# Editing a nanobody against a DUF5655 domain

The target, a DUF5655 domain-containing protein from Eubacteriales, offers a largely helical site where leucines, alanines and glycines lie among charged and polar side chains. The chemical problem is to cover the nonpolar surface without leaving those polar neighbours cut off from water and hydrogen-bond partners.

Target sequence: MDETQTLALLAFFDGRPEEAALARALLGGILLALPETQVQVQKTQITLKHRHVFAALSLPRRSRDRKDHKLTLTLGLAHRLDSPRVDIATEPYPGRWTHHLLVSTPEDLDGQLLAWLQEAYAFAQSKR

Starting nanobody: QVQLVESGGGLVQPGGSLRLSCAASGFTVGDYIMAWFRQAPGKEREGVSWLAPYVDLTTYVDSVKDRFTISRHNANNTVYLQMNMLKPEDTAIYYCAANFDVFNPRSPEAYDYWGQGTQVTVSS

Co-folded model of the target and the binder:
Amino acid sequence: MDETQTLALLAFFDGRPEEAALARALLGGILLALPETQVQVQKTQITLKHRHVFAALSLPRRSRDRKDHKLTLTLGLAHRLDSPRVDIATEPYPGRWTHHLLVSTPEDLDGQLLAWLQEAYAFAQSKR
Amino acid sequence: QVQLVESGGGLVQPGGSLRLSCAASGFTVGDYIMAWFRQAPGKEREGVSWLAPYVDLTTYVDSVKDRFTISRHNANNTVYLQMNMLKPEDTAIYYCAANFDVFNPRSPEAYDYWGQGTQVTVSS
């Protein structure tokens, strides 16, 4: 049992029970779909690794999104996603795109988001 | 307080079908990872199928993929395992389990609550 990560998750969301519940639901679905994922709770983000980081959960930067108890899901792909669900997309290196998506409910982890996460997971595994 | 009660096991011929039920009390099945595990005589308990909280995301061990289907009925607070095309190697005690901790959901040690088990016997 990963008691240290469980306690770190509680501390990460201290005073934010709605965000904690959302994160637990998202992590549960992701870990079932992508079982070799390694989760690490850090100071400002919860990283998801498959050899390399493929995704992360964090608190949103905008005040309005925090007030709505949203989370930011960040995922890395070899290409830009063309979707209204993407809040911010950047290309810090050629052929490496970082996408930020706002997540509001567990149901946001749908077939489309899972497909993007599966692609990011495979991309992270293939990196040198 | 928290209880899981399995039912629906029995003796079936190869190629047959069974539907297992897991009636839960003390929590809402839709809020947690729910799973079926099985244990054959002389073997360690192994995962069979898992169901994510809130969404209809399911996953299966390779040996039962396309033959078994996990589902839930939130109105009855019950999780099901539909088992089709049963084989002798599916013979085992089947356990329903609930994971309140998100980490390591494929490991039986991640599961906080277990039912008593229901026997499935596939006999030629």
């Amino acid at each position: 049992m990963d008691e240290t990560q469980t306690l770190a998750l509680l501390a990460f969301f201290d005073g934010r029970p709605e965000e904690a519940a959302l994160a637990r639901a998202l992590l549960g679905g992701i870990l079932l779909a992508l079982p070799e994922t390694q989760v690490q709770v850090q100071k400002t983000q919860i990283t998801l690794k498959h050899r390399h980081v493929f995704a992360a959960l964090s608190l949103p930067r905008r005040s309005r999104d925090r007030k709505d108890h949203k989370l930011t899901l960040t995922l890395g792909l070899a290409h830009r996603l063309d979707s209204p669900r993407v809040d911010i997309a950047t290309e810090p290196y050629p052929g490496r795109w970082t996408h930020h998506l706002l997540v509001s409910t567990p149901e946001d982890l749908d077939g489309q988001l899972l497909a993007w996460l599966q692609e990011a997971y495979a991309f992270a595994q293939s990196k040198r | 307080q928290v209880q899981l009660v399995e039912s629906g096991g029995g003796l079936v011929q190869p190629g047959g079908s069974l539907r297992l039920s897991c009636a839960a009390s003390g929590f809402t099945v839709g809020d947690y990872i729910m799973a079926w595990f099985r244990q054959a005589p002389g073997k360690e308990r192994e995962g069979v199928s898992w169901l994510a909280p809130y969404v209809d995301l399911t996953t299966y061990v390779d040996s039962v993929k396309d033959r078994f289907t996990i589902s839930r009925h939130n109105a009855n607070n019950t999780v099901y395992l539909q088992m089709n095309m049963l084989k002798p190697e599916d013979t085992a005690i089947y356990y329903c389990a609930a994971n309140f901790d998100v980490f390591n959901p494929r490991s039986p040690e991640a599961y906080d609550y277990w039912g008593q088990g229901t026997q499935v016997t596939v006999s030629s």

Every structure and effect on binding here is computed from a model of the interface, not measured. Numbering runs sequentially along each chain and follows no antibody scheme. Each mutant is built from the running best and compared with it.

## Mutant 1: A110I

Binder A110, in CDR3, has no steady contact with the target. Against the running best, here the starting design, A110I is predicted to bind far more weakly. The mutant has no reliable pose, and the contacts do not explain the loss. A110 stays.

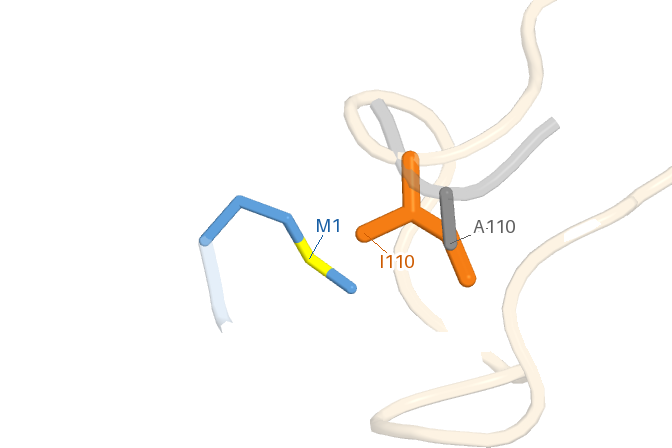
A110I with target M1, showing the old side chain in gray, the new one in orange and the target residue in blue. The close-ups each come from a single predicted structure, whose polar contacts are dashed; a bond that most other predictions lack is treated as absent in the text.

## Mutant 2: F103T

Binder F103, in CDR3, rests against target D2, Q5, T6, L9 and V39. As a result of F103T, predicted affinity is lost. The model cannot place the mutant with confidence. Threonine is probably too small and polar to replace the ring, and F103 stays.

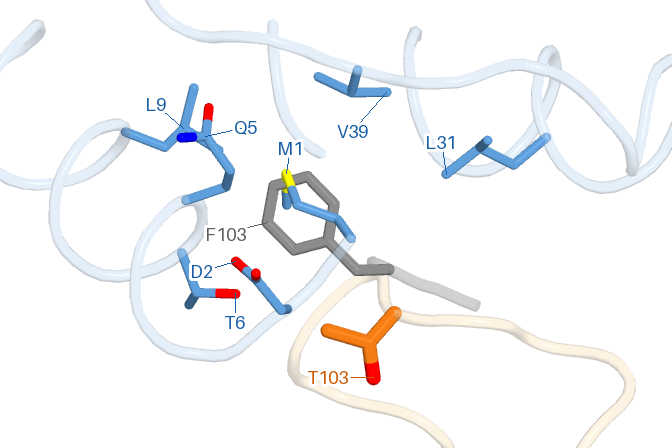
F103T with target D2, Q5, T6, L9 and V39.

## Mutant 3: F100W and N104K

In CDR3, binder F100 grazes target R24, and binder N104 grazes target D2. With F100W and N104K, the model ranks the binder above the running best.

W100 lies against target R24 and makes a backbone hydrogen bond to it. Binder Y54 and the backbone of binder D31 also gain hydrogen bonds to that arginine, while K104 only brushes target D2. The contacts point toward the broader tryptophan ring as the cause, but this pair does not separate the edits. Both carry forward.

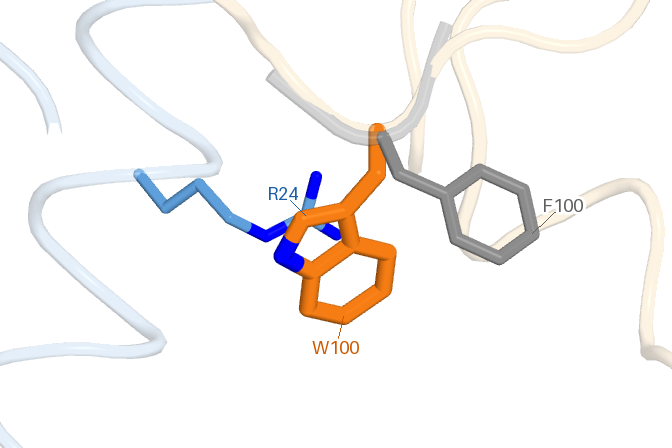
F100W with target R24.

## Mutant 4: W100F and P105I

Binder W100 holds target R24, and binder P105, also in CDR3, covers target L31 and L32. On trying W100F with P105I, modelled binding drops sharply. No dependable pose emerges. A smaller ring may loosen the hold on the arginine, and losing proline may relax the loop. Neither edit is kept.

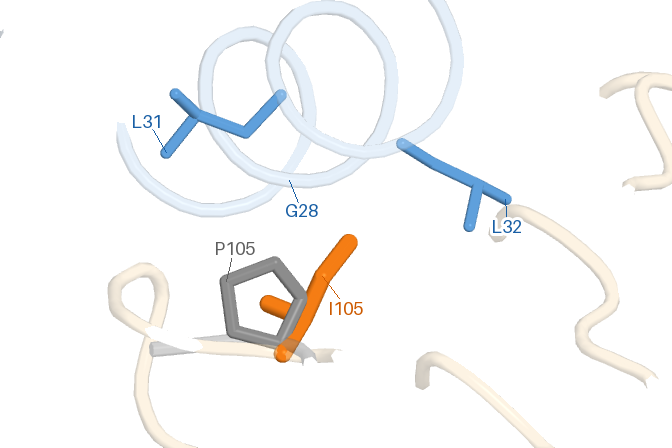
P105I with target G28, L31 and L32.

## Mutant 5: V55G

Binder V55, in CDR2, sits against target P106. If V55G is introduced, the predicted verdict is improvement.

G55 only skims target P106 and E107, but other contacts appear: binder Y54 with target A21, binder L57 with target L109, and binder F103 with target V41. Binder V102 leaves target L27. Removing a branched side chain may let CDR2 settle more comfortably. V55G carries forward.

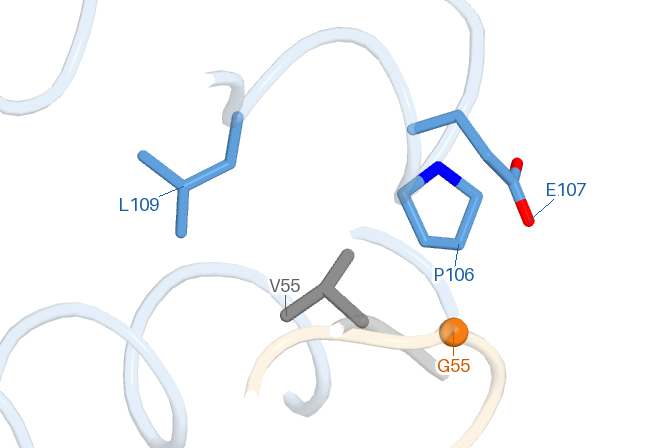
V55G with target P106, E107 and L109.

## Mutant 6: D101L and F103I

In CDR3, binder D101 lightly touches target T6, while binder F103 contacts target Q5, T6, L9, L27, V39 and V41. Compared with the running best, D101L with F103I is far weaker in the prediction. Its placement is uncertain. Isoleucine may fit the ring's space poorly, or leucine may be unsuited to a polar position. Both edits are dropped.

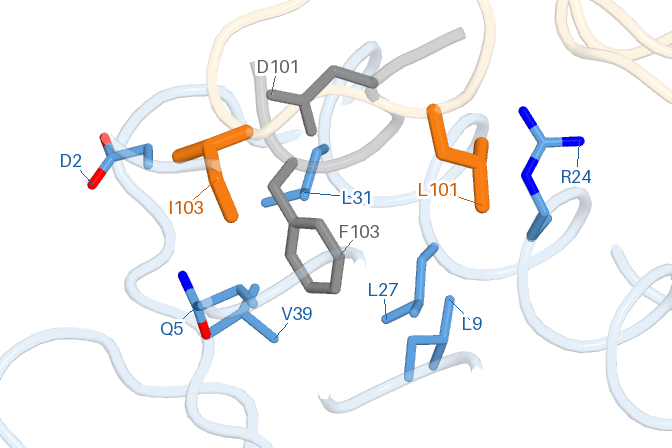
F103I and D101L laid onto the earlier design's pose, with target Q5, L9, R24, L27 and V39.

## Mutant 7: Y54G and R106Y

Binder Y54, in CDR2, lies on target A21 and A25 and hydrogen-bonds to target R24. Binder R106, in CDR3, meets target P35 and hydrogen-bonds to the backbone of target L32. As a result of Y54G and R106Y, computed affinity is gained.

G54 makes only glancing contact with target A25, P106 and E107. Y106 keeps both of the arginine's interactions and adds packing against target L32. Binder L57 also reaches that leucine, while binder F103 loses target V41. An aromatic ring plausibly suits this nonpolar patch, although a less crowded CDR2 could matter as much. Both edits carry forward.

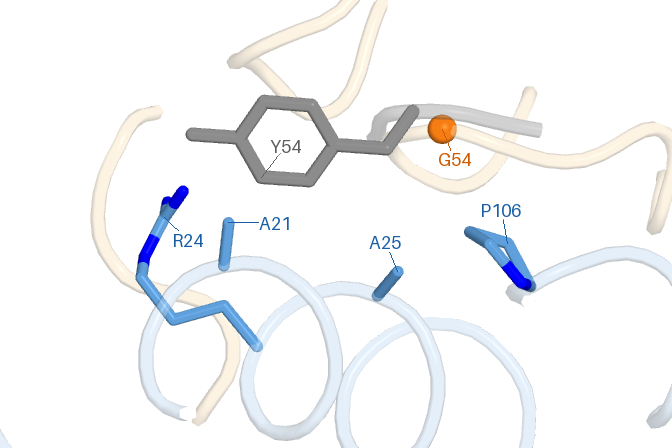
Y54G with target A21, R24, A25 and P106.

## Mutant 8: F103M and P105F

Binder F103 nestles among target Q5, T6, L9, L27 and V39, and binder P105 rests on target L31 and L32. With F103M and P105F, the binder is expected to rank far below the running best.

M103 touches target Q5, L9, L31 and V39, and F105 keeps the proline's partners. Binder A52 gains target L32, but binder L57 loses it, binder P53 leaves target A25, and a salt bridge from binder K104 to target D2 breaks. These scattered changes suggest that the reshaped CDR3 shifts the binder's seating. Neither edit is kept.

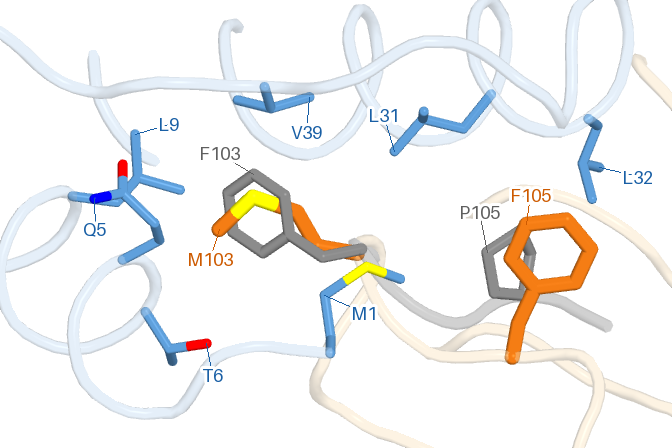
F103M and P105F with target Q5, T6, L9, L31, L32 and V39.

## Mutant 9: A52M

Binder A52, in CDR2, just reaches target G28, G29 and L32. When A52M is tried, binding falls steeply, per the model. No trustworthy pose results. Glycines let a helix approach its partner closely, so there is probably no room for methionine. A52 stays.

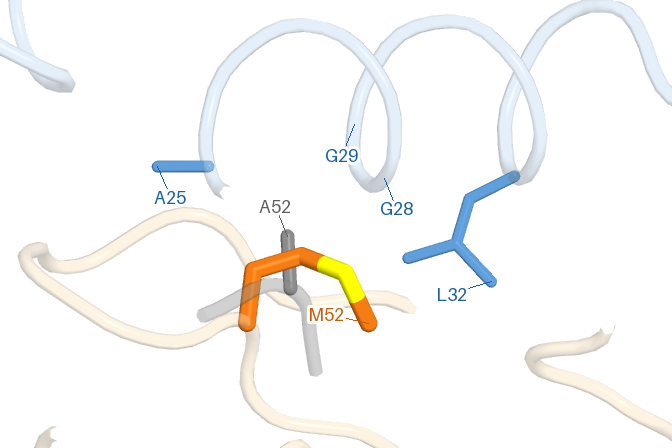
A52M with target A25, G28, G29 and L32.

## Mutant 10: F103L

The ring of binder F103 contacts target Q5, T6, L9, L27 and V39. If F103L is introduced, the computed verdict is essentially no change.

L103 retains target Q5, L27 and V39, though the salt bridge from binder K104 to target D2 is lost. A sizeable nonpolar side chain of suitable shape seems sufficient here, even without a ring. The running best keeps F103.

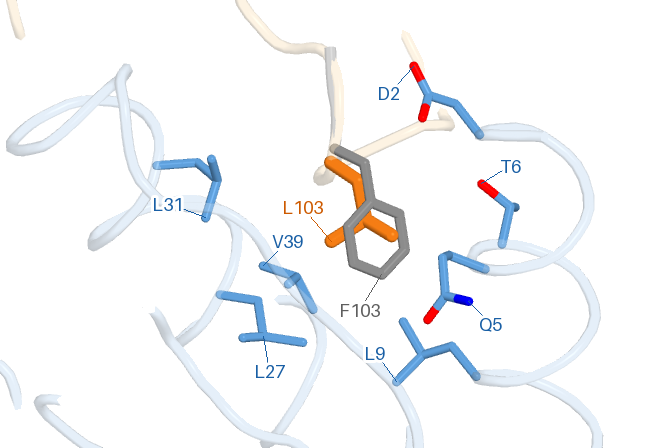
F103L with target Q5, T6, L9, L27 and V39.

## Mutant 11: L57R and D101N

Binder L57, in CDR2, fits against target G29, L32, L109 and L114, and binder D101 now hydrogen-bonds to target T6. Set against the running best, L57R with D101N is modelled as far weaker. The prediction settles on no clear pose. A charge among leucines is a likely cost, though neutralizing the aspartate may contribute. Both edits are dropped.

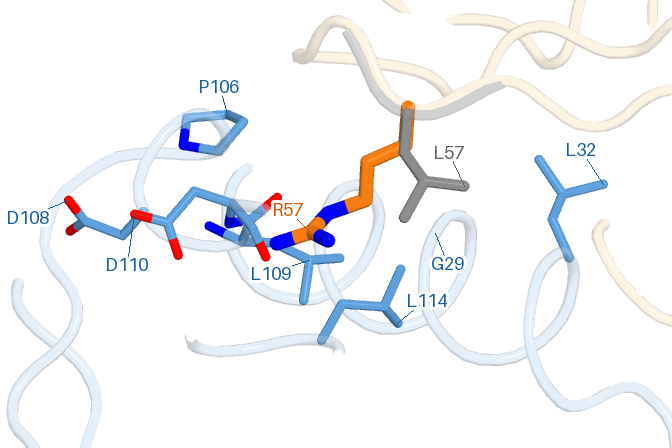
L57R laid onto the earlier design's pose, with target G29, L32, L109 and L114.

## Mutant 12: W100F

Binder W100 lies along target R24 and makes a backbone hydrogen bond to it. As a result of W100F alone, much predicted affinity is lost.

F100 has no consistent target contact. Binder I33 gains target G28, but binder L57 loses target L109, and binder F103 loses target T6 and L9. Tryptophan appears both to cover the arginine and to position the rest of CDR3. This edit could account for the outcome of mutant 4, leaving the effect of P105I unknown. W100 stays.

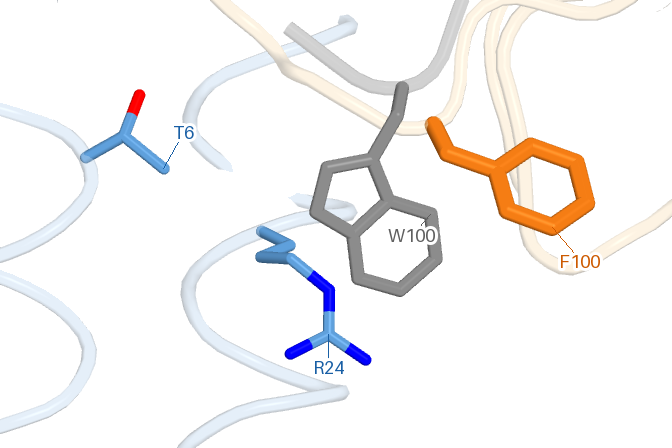
W100F with target T6 and R24.

## Mutant 13: L57I and Y106L

Binder L57 contacts target G29, L32, L109 and L114. Binder Y106 covers target L32 and P35 and hydrogen-bonds to that leucine's backbone. With L57I and Y106L, the prediction ranks the binder far below the running best.

The pose changes, with I57 brushing target P92, Y93 and P94 and L106 finding no stable partner. Altered branching at 57 or the loss of a hydrogen-bonding side chain at 106 could unsettle the original fit. Neither edit is kept.

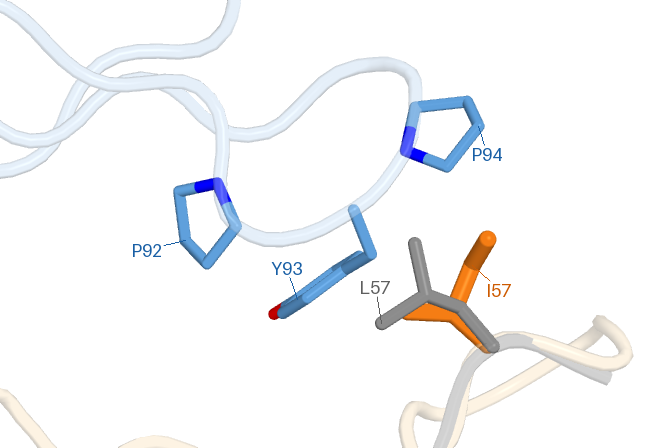
L57I with target P92, Y93 and P94, the old binder laid onto the new pose.

## Mutant 14: G55N and L57T

Binder G55 skims target P106 and E107, while binder L57 sits among target G29, L32, L109 and L114. On trying G55N with L57T, computed binding drops a long way. The mutant cannot be placed reliably. Asparagine may bring back crowding at 55, and threonine offers the leucines less nonpolar surface. Both edits are dropped.

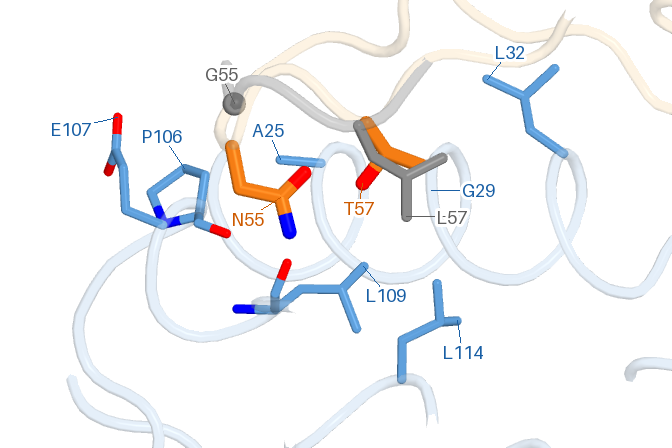
L57T and G55N laid onto the earlier design's pose, with target L32, P106, E107, L109 and L114.

## Mutant 15: L57Q

Binder L57 occupies the patch formed by target G29, L32, L109 and L114. If L57Q is introduced, the predicted verdict is severe impairment. No convincing pose is found. This edit isolates position 57 and suggests that a polar amide is poorly accommodated among leucine side chains, which cannot hydrogen-bond to it. L57 stays.

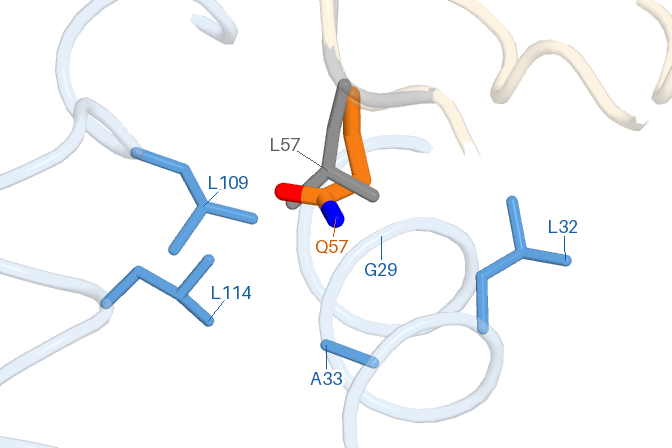
L57Q laid onto the earlier design's pose, with target G29, L32, A33, L109 and L114.

## Mutant 16: L57R and F103K

Binder L57 meets target G29, L32, L109 and L114, and binder F103 meets target Q5, T6, L9, L27 and V39. Versus the running best, L57R with F103K is predicted to be far weaker.

The binder adopts another pose, with R57 on target P92 and K103 on target R61 and H100. The cost of burying charges in largely nonpolar surroundings probably disfavors the original one. Neither edit is kept.

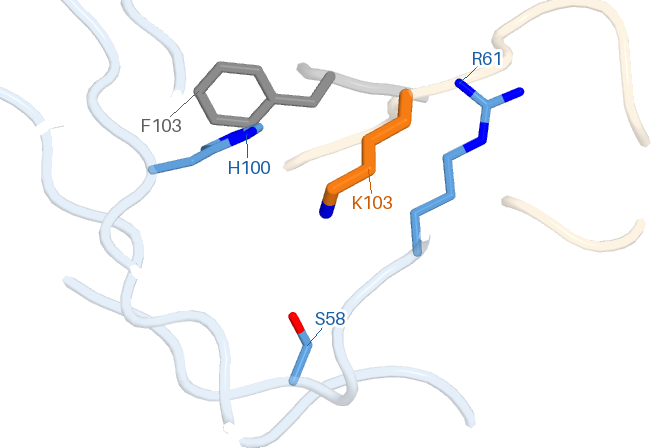
F103K with target S58, R61 and H100, the old binder laid onto the new pose.

## The final design: Y54G, V55G, F100W, N104K and R106Y

Mutant 7 is the overall best. It is predicted to bind far better than the starting nanobody, and its interface is modelled with confidence.

Final sequence: QVQLVESGGGLVQPGGSLRLSCAASGFTVGDYIMAWFRQAPGKEREGVSWLAPGGDLTTYVDSVKDRFTISRHNANNTVYLQMNMLKPEDTAIYYCAANWDVFKPYSPEAYDYWGQGTQVTVSS

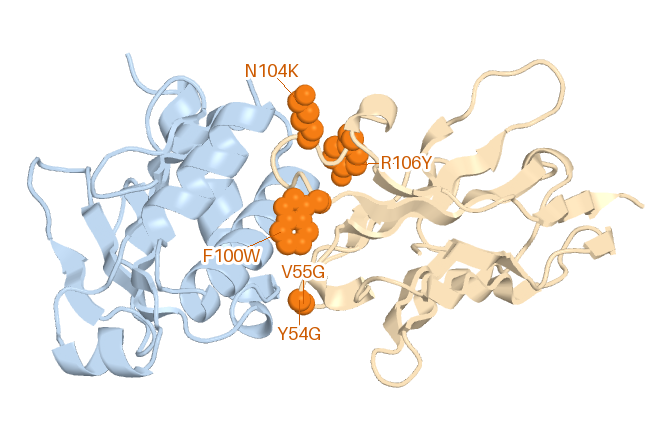
The whole final complex, with the target in pale blue, the binder in pale orange and the side chains that differ from the start as orange spheres.

## What this target wants from a binder

The predictions favor leucine at binder position 57 against the target's leucine cluster, tryptophan at 100 against target R24, and a large nonpolar side chain at 103 beside target L27 and V39. Phenylalanine and leucine serve about equally there.

Around these anchors, they favor small residues in CDR2, with alanine at 52 and glycine at 55. Glycine at 54 and tyrosine at 106 are supported only as a pair, and lysine at 104 only alongside W100. Binder W50, T59 and P105 help cover target L32, and binder D101 hydrogen-bonds to target T6, though none of these is tested alone.

The predictions argue against polar or charged side chains at binder 57 and 103, against phenylalanine at 100, and against added bulk at 52 or 110, even though A110 starts with no steady contact with the target.